Mutating a minibinder against a FabA/FabZ dehydratase

The target is a FabA/FabZ beta-hydroxyacyl-(acyl-carrier-protein) dehydratase from Desulfuromonadales, a type of enzyme used in bacterial fatty acid synthesis.

Target sequence, possibly one domain of the protein: MSRIKAEIQQCMSGPERDGATIGARFRFPAGFIGFQGHFPGNSVLAGACQIQCALTAMEKGLGKAVALREIVLAKFVAPVLPEQEITCLVSDCADTPGEWLCRARITRGDERVAELRLRVCLVDEAEGRRDP

The site combines a strand region, parts of two helices and the neighbouring loops. The binder is a helical minibinder of 92 residues.

Starting sequence: GTALSDFVNSEEYLLKPNDPPIETMSDSEVRYRIQNVELNIFVLELVYAKLQKILAAAPESEKEEVRDELERVREMLEVLRKKRAEYRARLQ

Backbone model:
Amino acid sequence: MSRIKAEIQQCMSGPERDGATIGARFRFPAGFIGFQGHFPGNSVLAGACQIQCALTAMEKGLGKAVALREIVLAKFVAPVLPEQEITCLVSDCADTPGEWLCRARITRGDERVAELRLRVCLVDEAEGRRDP
Amino acid sequence: GTALSDFVNSEEYLLKPNDPPIETMSDSEVRYRIQNVELNIFVLELVYAKLQKILAAAPESEKEEVRDELERVREMLEVLRKKRAEYRARLQ
């Protein structure tokens, strides 16, 4: 498992699984590599890292590796700054053989941060993930 | 816009990193930064592929907007691929 994915897992609290719903919280320190910005002190969490948060929540809630196949929708409506806790709620996963279309909602408190629709598949743990 | 317009708009800041000079990094830090660049490339390639499908299905009146989004993603990918090459060359 790559170092960046391991760091994302280390910054996660949870997950909690309730039927088809998986919830997890994330908080990243200012030095996290996933923060990018134009000037020092003006860094925001990259969308790719937010997507990886959703994938990590899925993997830990399911106990199986997943591979991202398609980004059907990705809306980012508020920035995520260092040390801000965000909640990722994964739901609406259809239970179809081999492939799932999931909704992931990211919030900071009551504020909307991101909404994602992701097509994923389960990967045998012996094969690992196909992401870098 | 498309279901991916907000993503394309929000990710353009990836083109202006505030990373330290590559000459000051350890090999371990360079490898770590390659992983971050590769994660972003992987995600943007999926965005590009999805936008191509959206373009193929879009009515003519919407195609120019989708082409503009494709070009912006292509530019992001070009910058990231160059950065990846620079990091990889440093490790040789």

All structures and changes in binding here come from computation, not experiment. Each variant is built on the running best, initially the starting design, and compared with it.

1. What does L4A do in the binder's first helix? Prediction: The modelled interface deteriorates. Leu4 rests against target Leu73, whereas the shorter alanine makes no lasting contact. Backbone hydrogen bonding between binder Ala3 and target Ala74 also disappears, suggesting that leucine helps hold this helix against the strand.

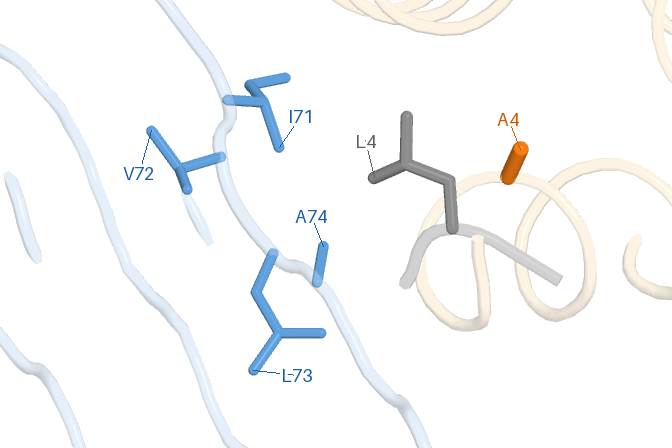
L4A beside target Ile71 to Ala74, with the old side chain gray, the new one orange and target residues blue. Here and below, any dashes link polar atoms that lie close in one sampled model; some don't hold up in repeat predictions, and the text doesn't count them.

2. How does L39R fare in the second helix? Prediction: It comes out far behind. Leu39 touches target Ala48, and with arginine the binder cannot be placed reliably. A long, charged side chain probably suits this small nonpolar contact poorly.

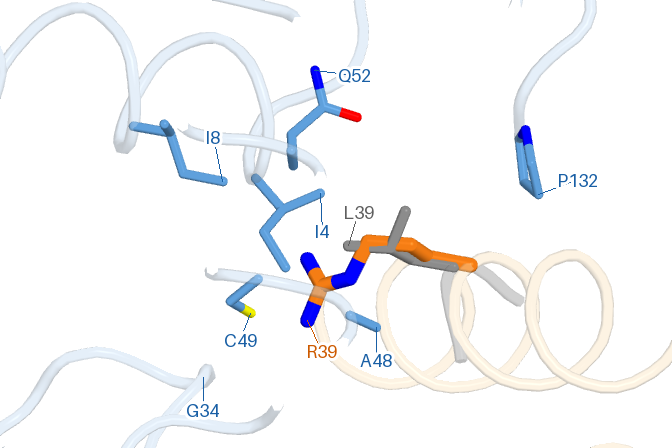
L39R laid onto the earlier pose, near target Ile4, Ala48, Cys49 and Gln52.

3. What about L39E+L46M, both in the second helix? Prediction: The pair is expected to weaken binding greatly. The leucines meet target Ala48, Leu68 and Ile71, but the variant has no dependable placement. Charge at position 39 may again be responsible, though neither mutation is tested alone.

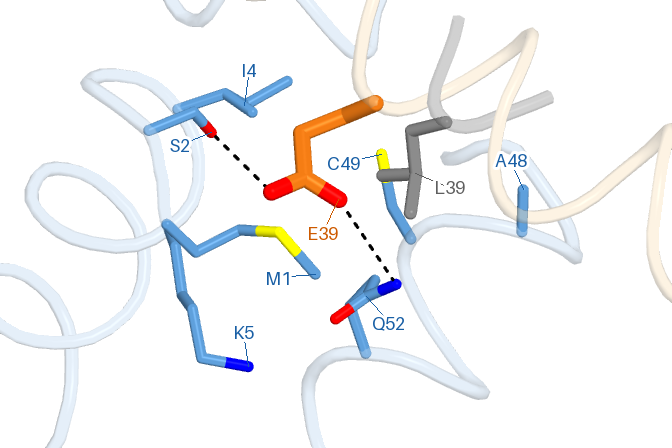
L39E near target Ile4, Lys5, Ala48 and Gln52.

4. What follows from F7M+K16R? Prediction: Computed affinity falls steeply. Phe7, in the first helix, lies against target Gly47, Ala74 and Phe76, while binder loop residue Lys16 touches target His38. The variant's placement is uncertain. Losing the aromatic ring is a plausible cause, but the arginine could contribute.

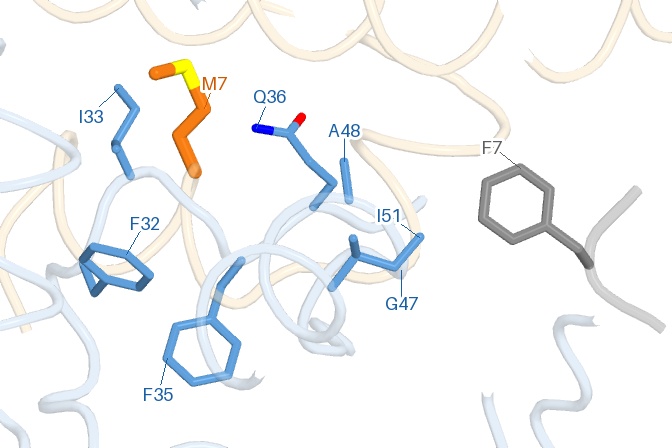
F7M laid onto the earlier pose, near target Phe35, Gly47 and Ile51.

5. Does E12Q, in the loop after the first helix, make a difference? Prediction: It comes out ahead and becomes the running best. The mutation removes a negative charge, but neither residue contacts the target consistently, so the contacts leave the gain unexplained.

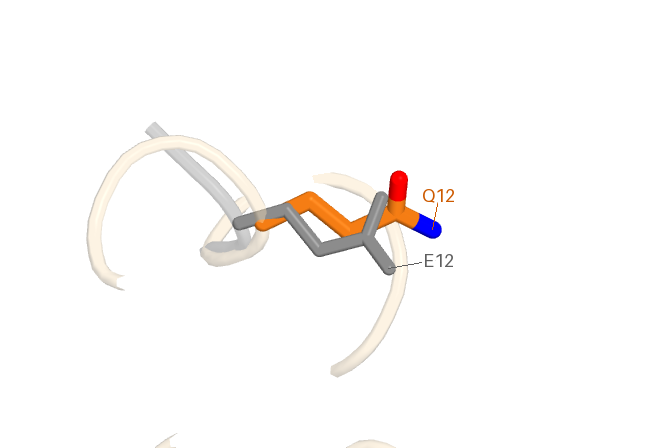
E12Q, with no target residue close enough to draw.

6. What does V66I do in the third helix? Prediction: It is tolerated, with essentially no change, and is not kept. Neither valine nor the slightly larger isoleucine engages the target.

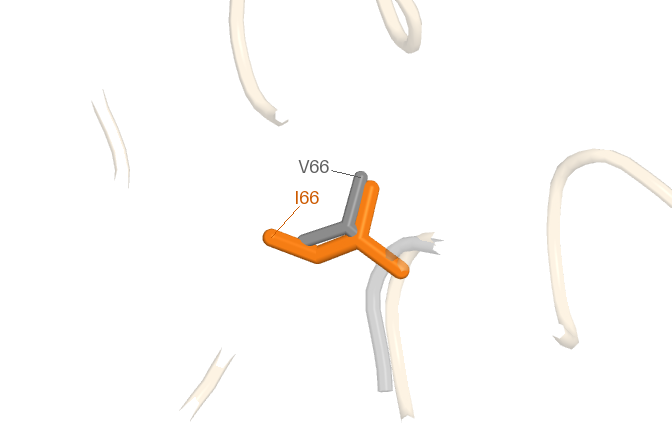
V66I, with no target residue within drawing range.

7. How does L4R fare? Prediction: Modelled affinity falls. Arginine does not replace leucine's contacts with target Leu73 and Ala74, and binder Phe7 loses touch with target Gly47 and Ile51. Together with L4A, this suggests that the present pose favors nonpolar bulk at position 4.

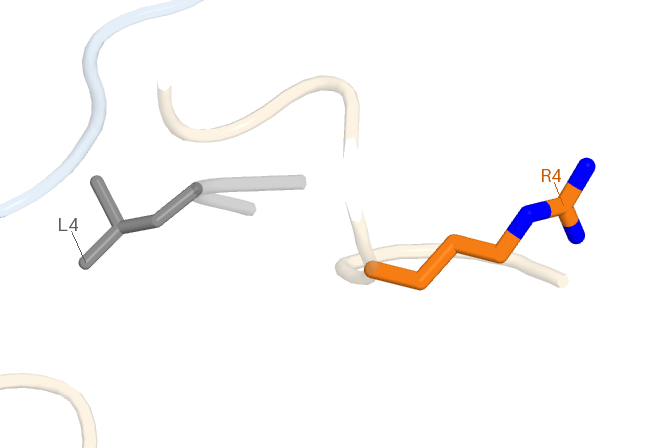
L4R, with the old binder laid onto the new pose and no target residue close enough to draw.

8. What happens with F7L? Prediction: The modelled interface deteriorates sharply. Leucine still reaches target Ala74 and Phe76 but gives up Gly47 and Ile51. The binder shifts, and its Ala3 and residue 7 lose their backbone hydrogen bonds to target Ala74. Hydrophobicity alone seems insufficient here, and the ring's size and shape probably matter.

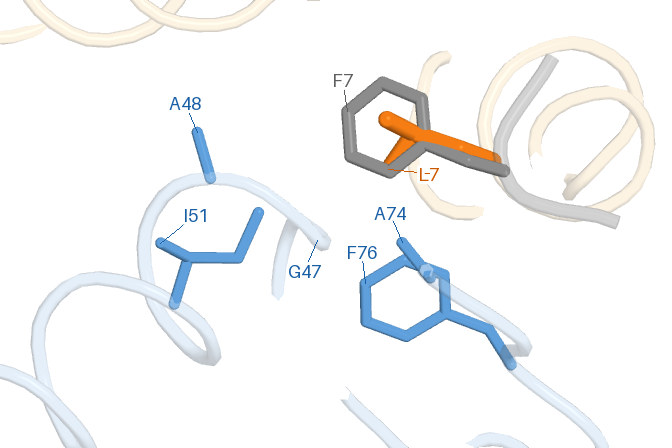
F7L among target Gly47, Ile51, Ala74 and Phe76.

9. And L4F+F7W? Prediction: The pair is highly damaging. Leu4 and Phe7 cover target Gly47, Ile51, Leu73, Ala74 and Phe76, but their replacements yield no trustworthy arrangement. The larger rings may crowd this surface, though their effects cannot be separated.

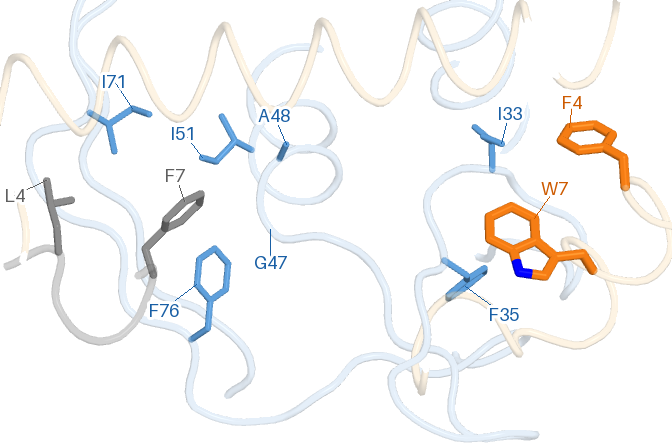
L4F+F7W laid onto the earlier pose, near target Gly47, Ile51, Ile71 and Phe76.

10. What does K50F do in the second helix? Prediction: Expected affinity falls a long way. Lys50 forms a salt bridge with target Glu70 and touches target Val72. Phenylalanine cannot pair with that charge, which may explain why the binder's position becomes uncertain.

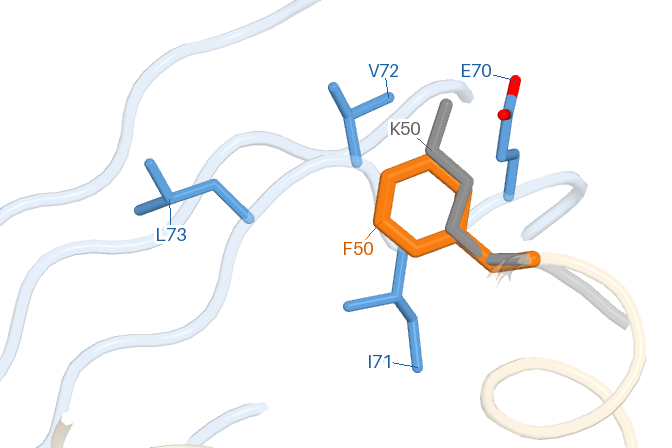
K50F laid onto the earlier pose, beside target Glu70 to Leu73.

11. What comes of Q35E+N36F in the same helix? Prediction: The modelled interface improves, and both mutations are carried forward. Glu35 preserves glutamine's hydrogen bonds to the backbone of target Arg3 and Ile4 and also lies against target Ser2 to Ile4. Phe36 keeps asparagine's contacts with target Ile4 and Ile33, adding Gly34, Gln36, Ala46 and Cys49. The ring plausibly fills spare room while the carboxylate suits the start of a target helix, but neither can be credited alone.

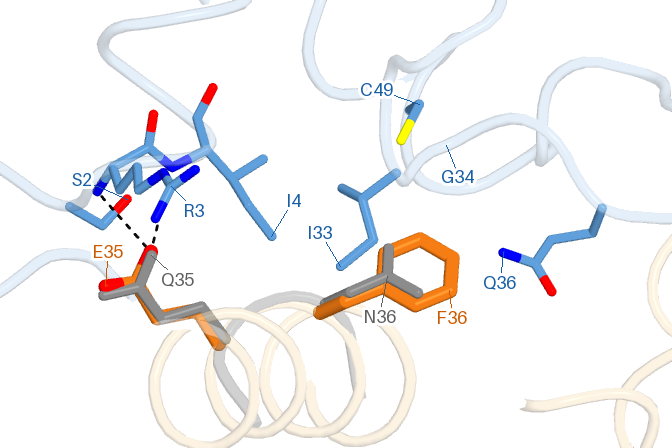
Q35E+N36F with target Arg3, Ile4, Ile33, Gly34 and Cys49.

12. How does Y32F+V43K, also in the second helix, turn out? Prediction: It finishes far behind, without a reliable placement. Tyr32 hydrogen-bonds to target Glu7, and binder Val43 touches target Ala48. Removing the hydroxyl, putting charge at a nonpolar contact, or both could be responsible.

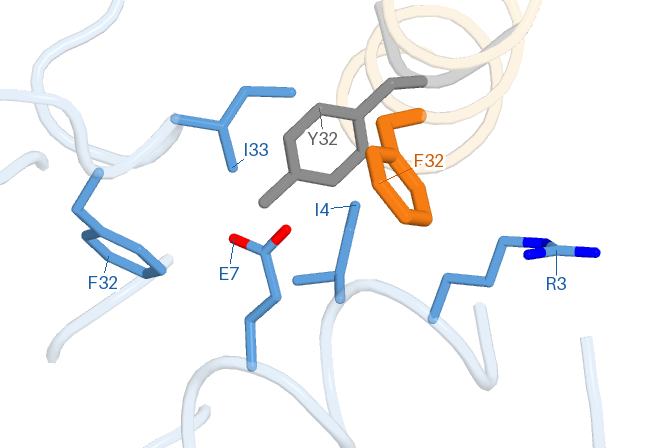
Y32F near target Arg3, Ile4, Glu7 and Ile33.

13. What about L4D+Y32Q? Prediction: These mutations are computed to weaken binding. Asp4 loses leucine's contact with target Leu73. Gln32 retains target Ile33 but loses tyrosine's contacts with target Arg3, Ile4 and Glu7, including the hydrogen bond. Either loss could matter, and new contacts from binder Phe7 and Asn9 apparently do not compensate.

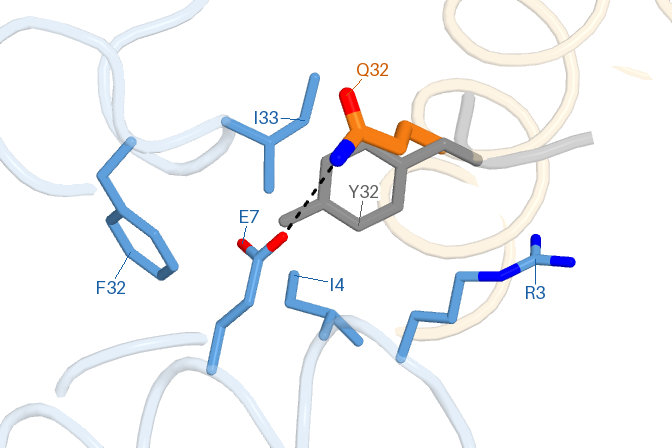
Y32Q near target Arg3, Ile4, Glu7 and Ile33.

14. What does Y13L do in the loop? Prediction: Computed affinity rises, making this the running best. Tyrosine touches target Gln36, whereas leucine settles against target Gly47 and Phe76, and the pose shifts. Binder Ala3 and Leu4 leave target Leu73, binder Ser5 gains a backbone hydrogen bond to target Lys75, and binder Phe7 now meets target Ile71 and Val72. The gain may reflect this rearrangement as much as leucine's own nonpolar fit.

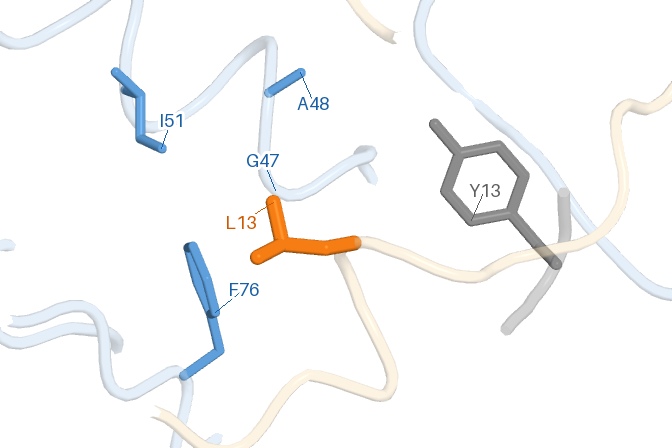
Y13L, with the old binder laid onto the new pose, near target Gly47, Ala48, Ile51 and Phe76.

15. How does N9F fare in the same loop? Prediction: It is damaging. Asn9 touches target Lys75 and Phe76 and hydrogen-bonds with the target backbone at Ala74 and Phe76. Phenylalanine holds no stable contact, and binder Ser5 and Phe7 lose their hydrogen bonds to the strand. Despite new contacts elsewhere, a small polar residue seems better suited to this stretch of backbone.

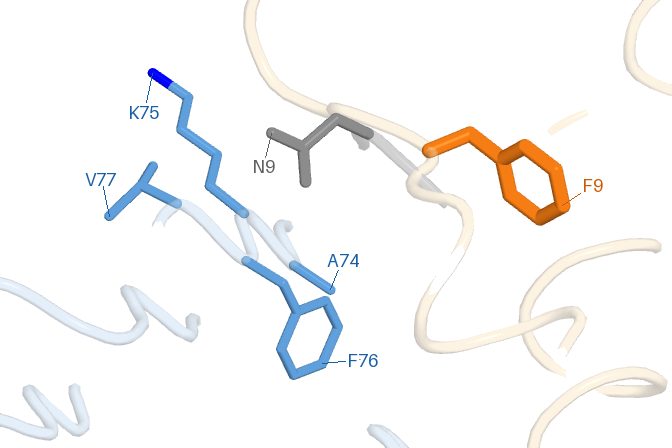
N9F beside target Ala74 to Val77.

16. What follows from L39M+V43I? Prediction: Modelled affinity stays about level, so the running best is unchanged. Both positions keep contact with target Ala48. Methionine adds target Ile4, Cys49 and Gln52, and isoleucine adds target Ile51 and Ile71, while binder Phe36 loses target Ile4. This patch appears to accept other nonpolar residues without rewarding the extra contacts.

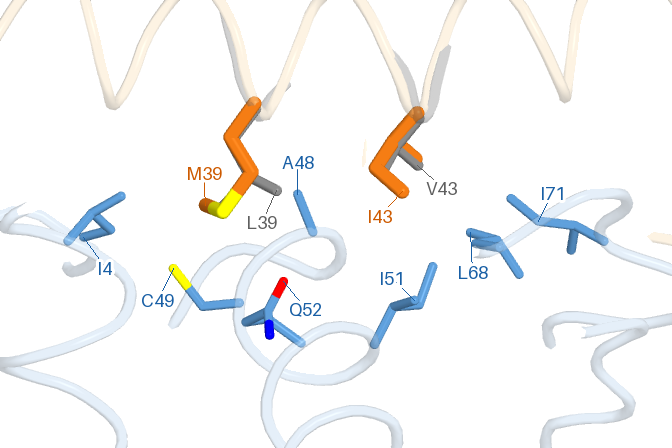
L39M+V43I among target Ile4, Ala48, Cys49, Ile51, Gln52 and Ile71.

The best design overall carries E12Q+Y13L+Q35E+N36F. It comes out far ahead of the start in the prediction, with a confidently modelled interface.

Final sequence: GTALSDFVNSEQLLLKPNDPPIETMSDSEVRYRIEFVELNIFVLELVYAKLQKILAAAPESEKEEVRDELERVREMLEVLRKKRAEYRARLQ

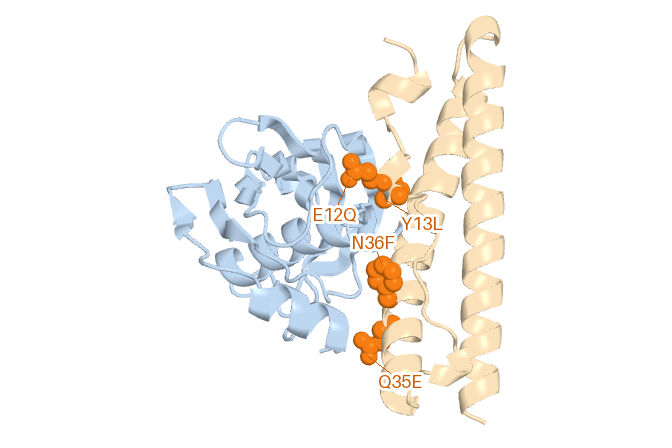
The final complex, with the target pale blue, the binder pale orange and side chains that differ from the start as orange spheres.

What does this target want from a binder? Along the target strand from Ile71 to Phe76, the predictions favor backbone hydrogen bonding, supported by phenylalanine at binder position 7, asparagine at 9 and leucine at 13. In the final pose, binder Gln12 also hydrogen-bonds with target Gly47, Gln50 and Ala78. Binder Leu4 appears useful in the earlier pose but lies outside the final interface.

On the binder's second helix, the predictions favor Tyr32 facing target Glu7, the Glu35 and Phe36 pair near target Ile4, nonpolar residues at 39 and 43 over target Ala48, and Lys50 opposite target Glu70. Binder Phe42 and Leu46 supply nonpolar contact with target Leu68. The predictions argue against replacing binder Phe7, Asn9 or Lys50 with the side chains tried, and against charge at position 39. Charge at 43 and replacement of Tyr32 also look unfavorable, although that evidence comes only from paired mutations.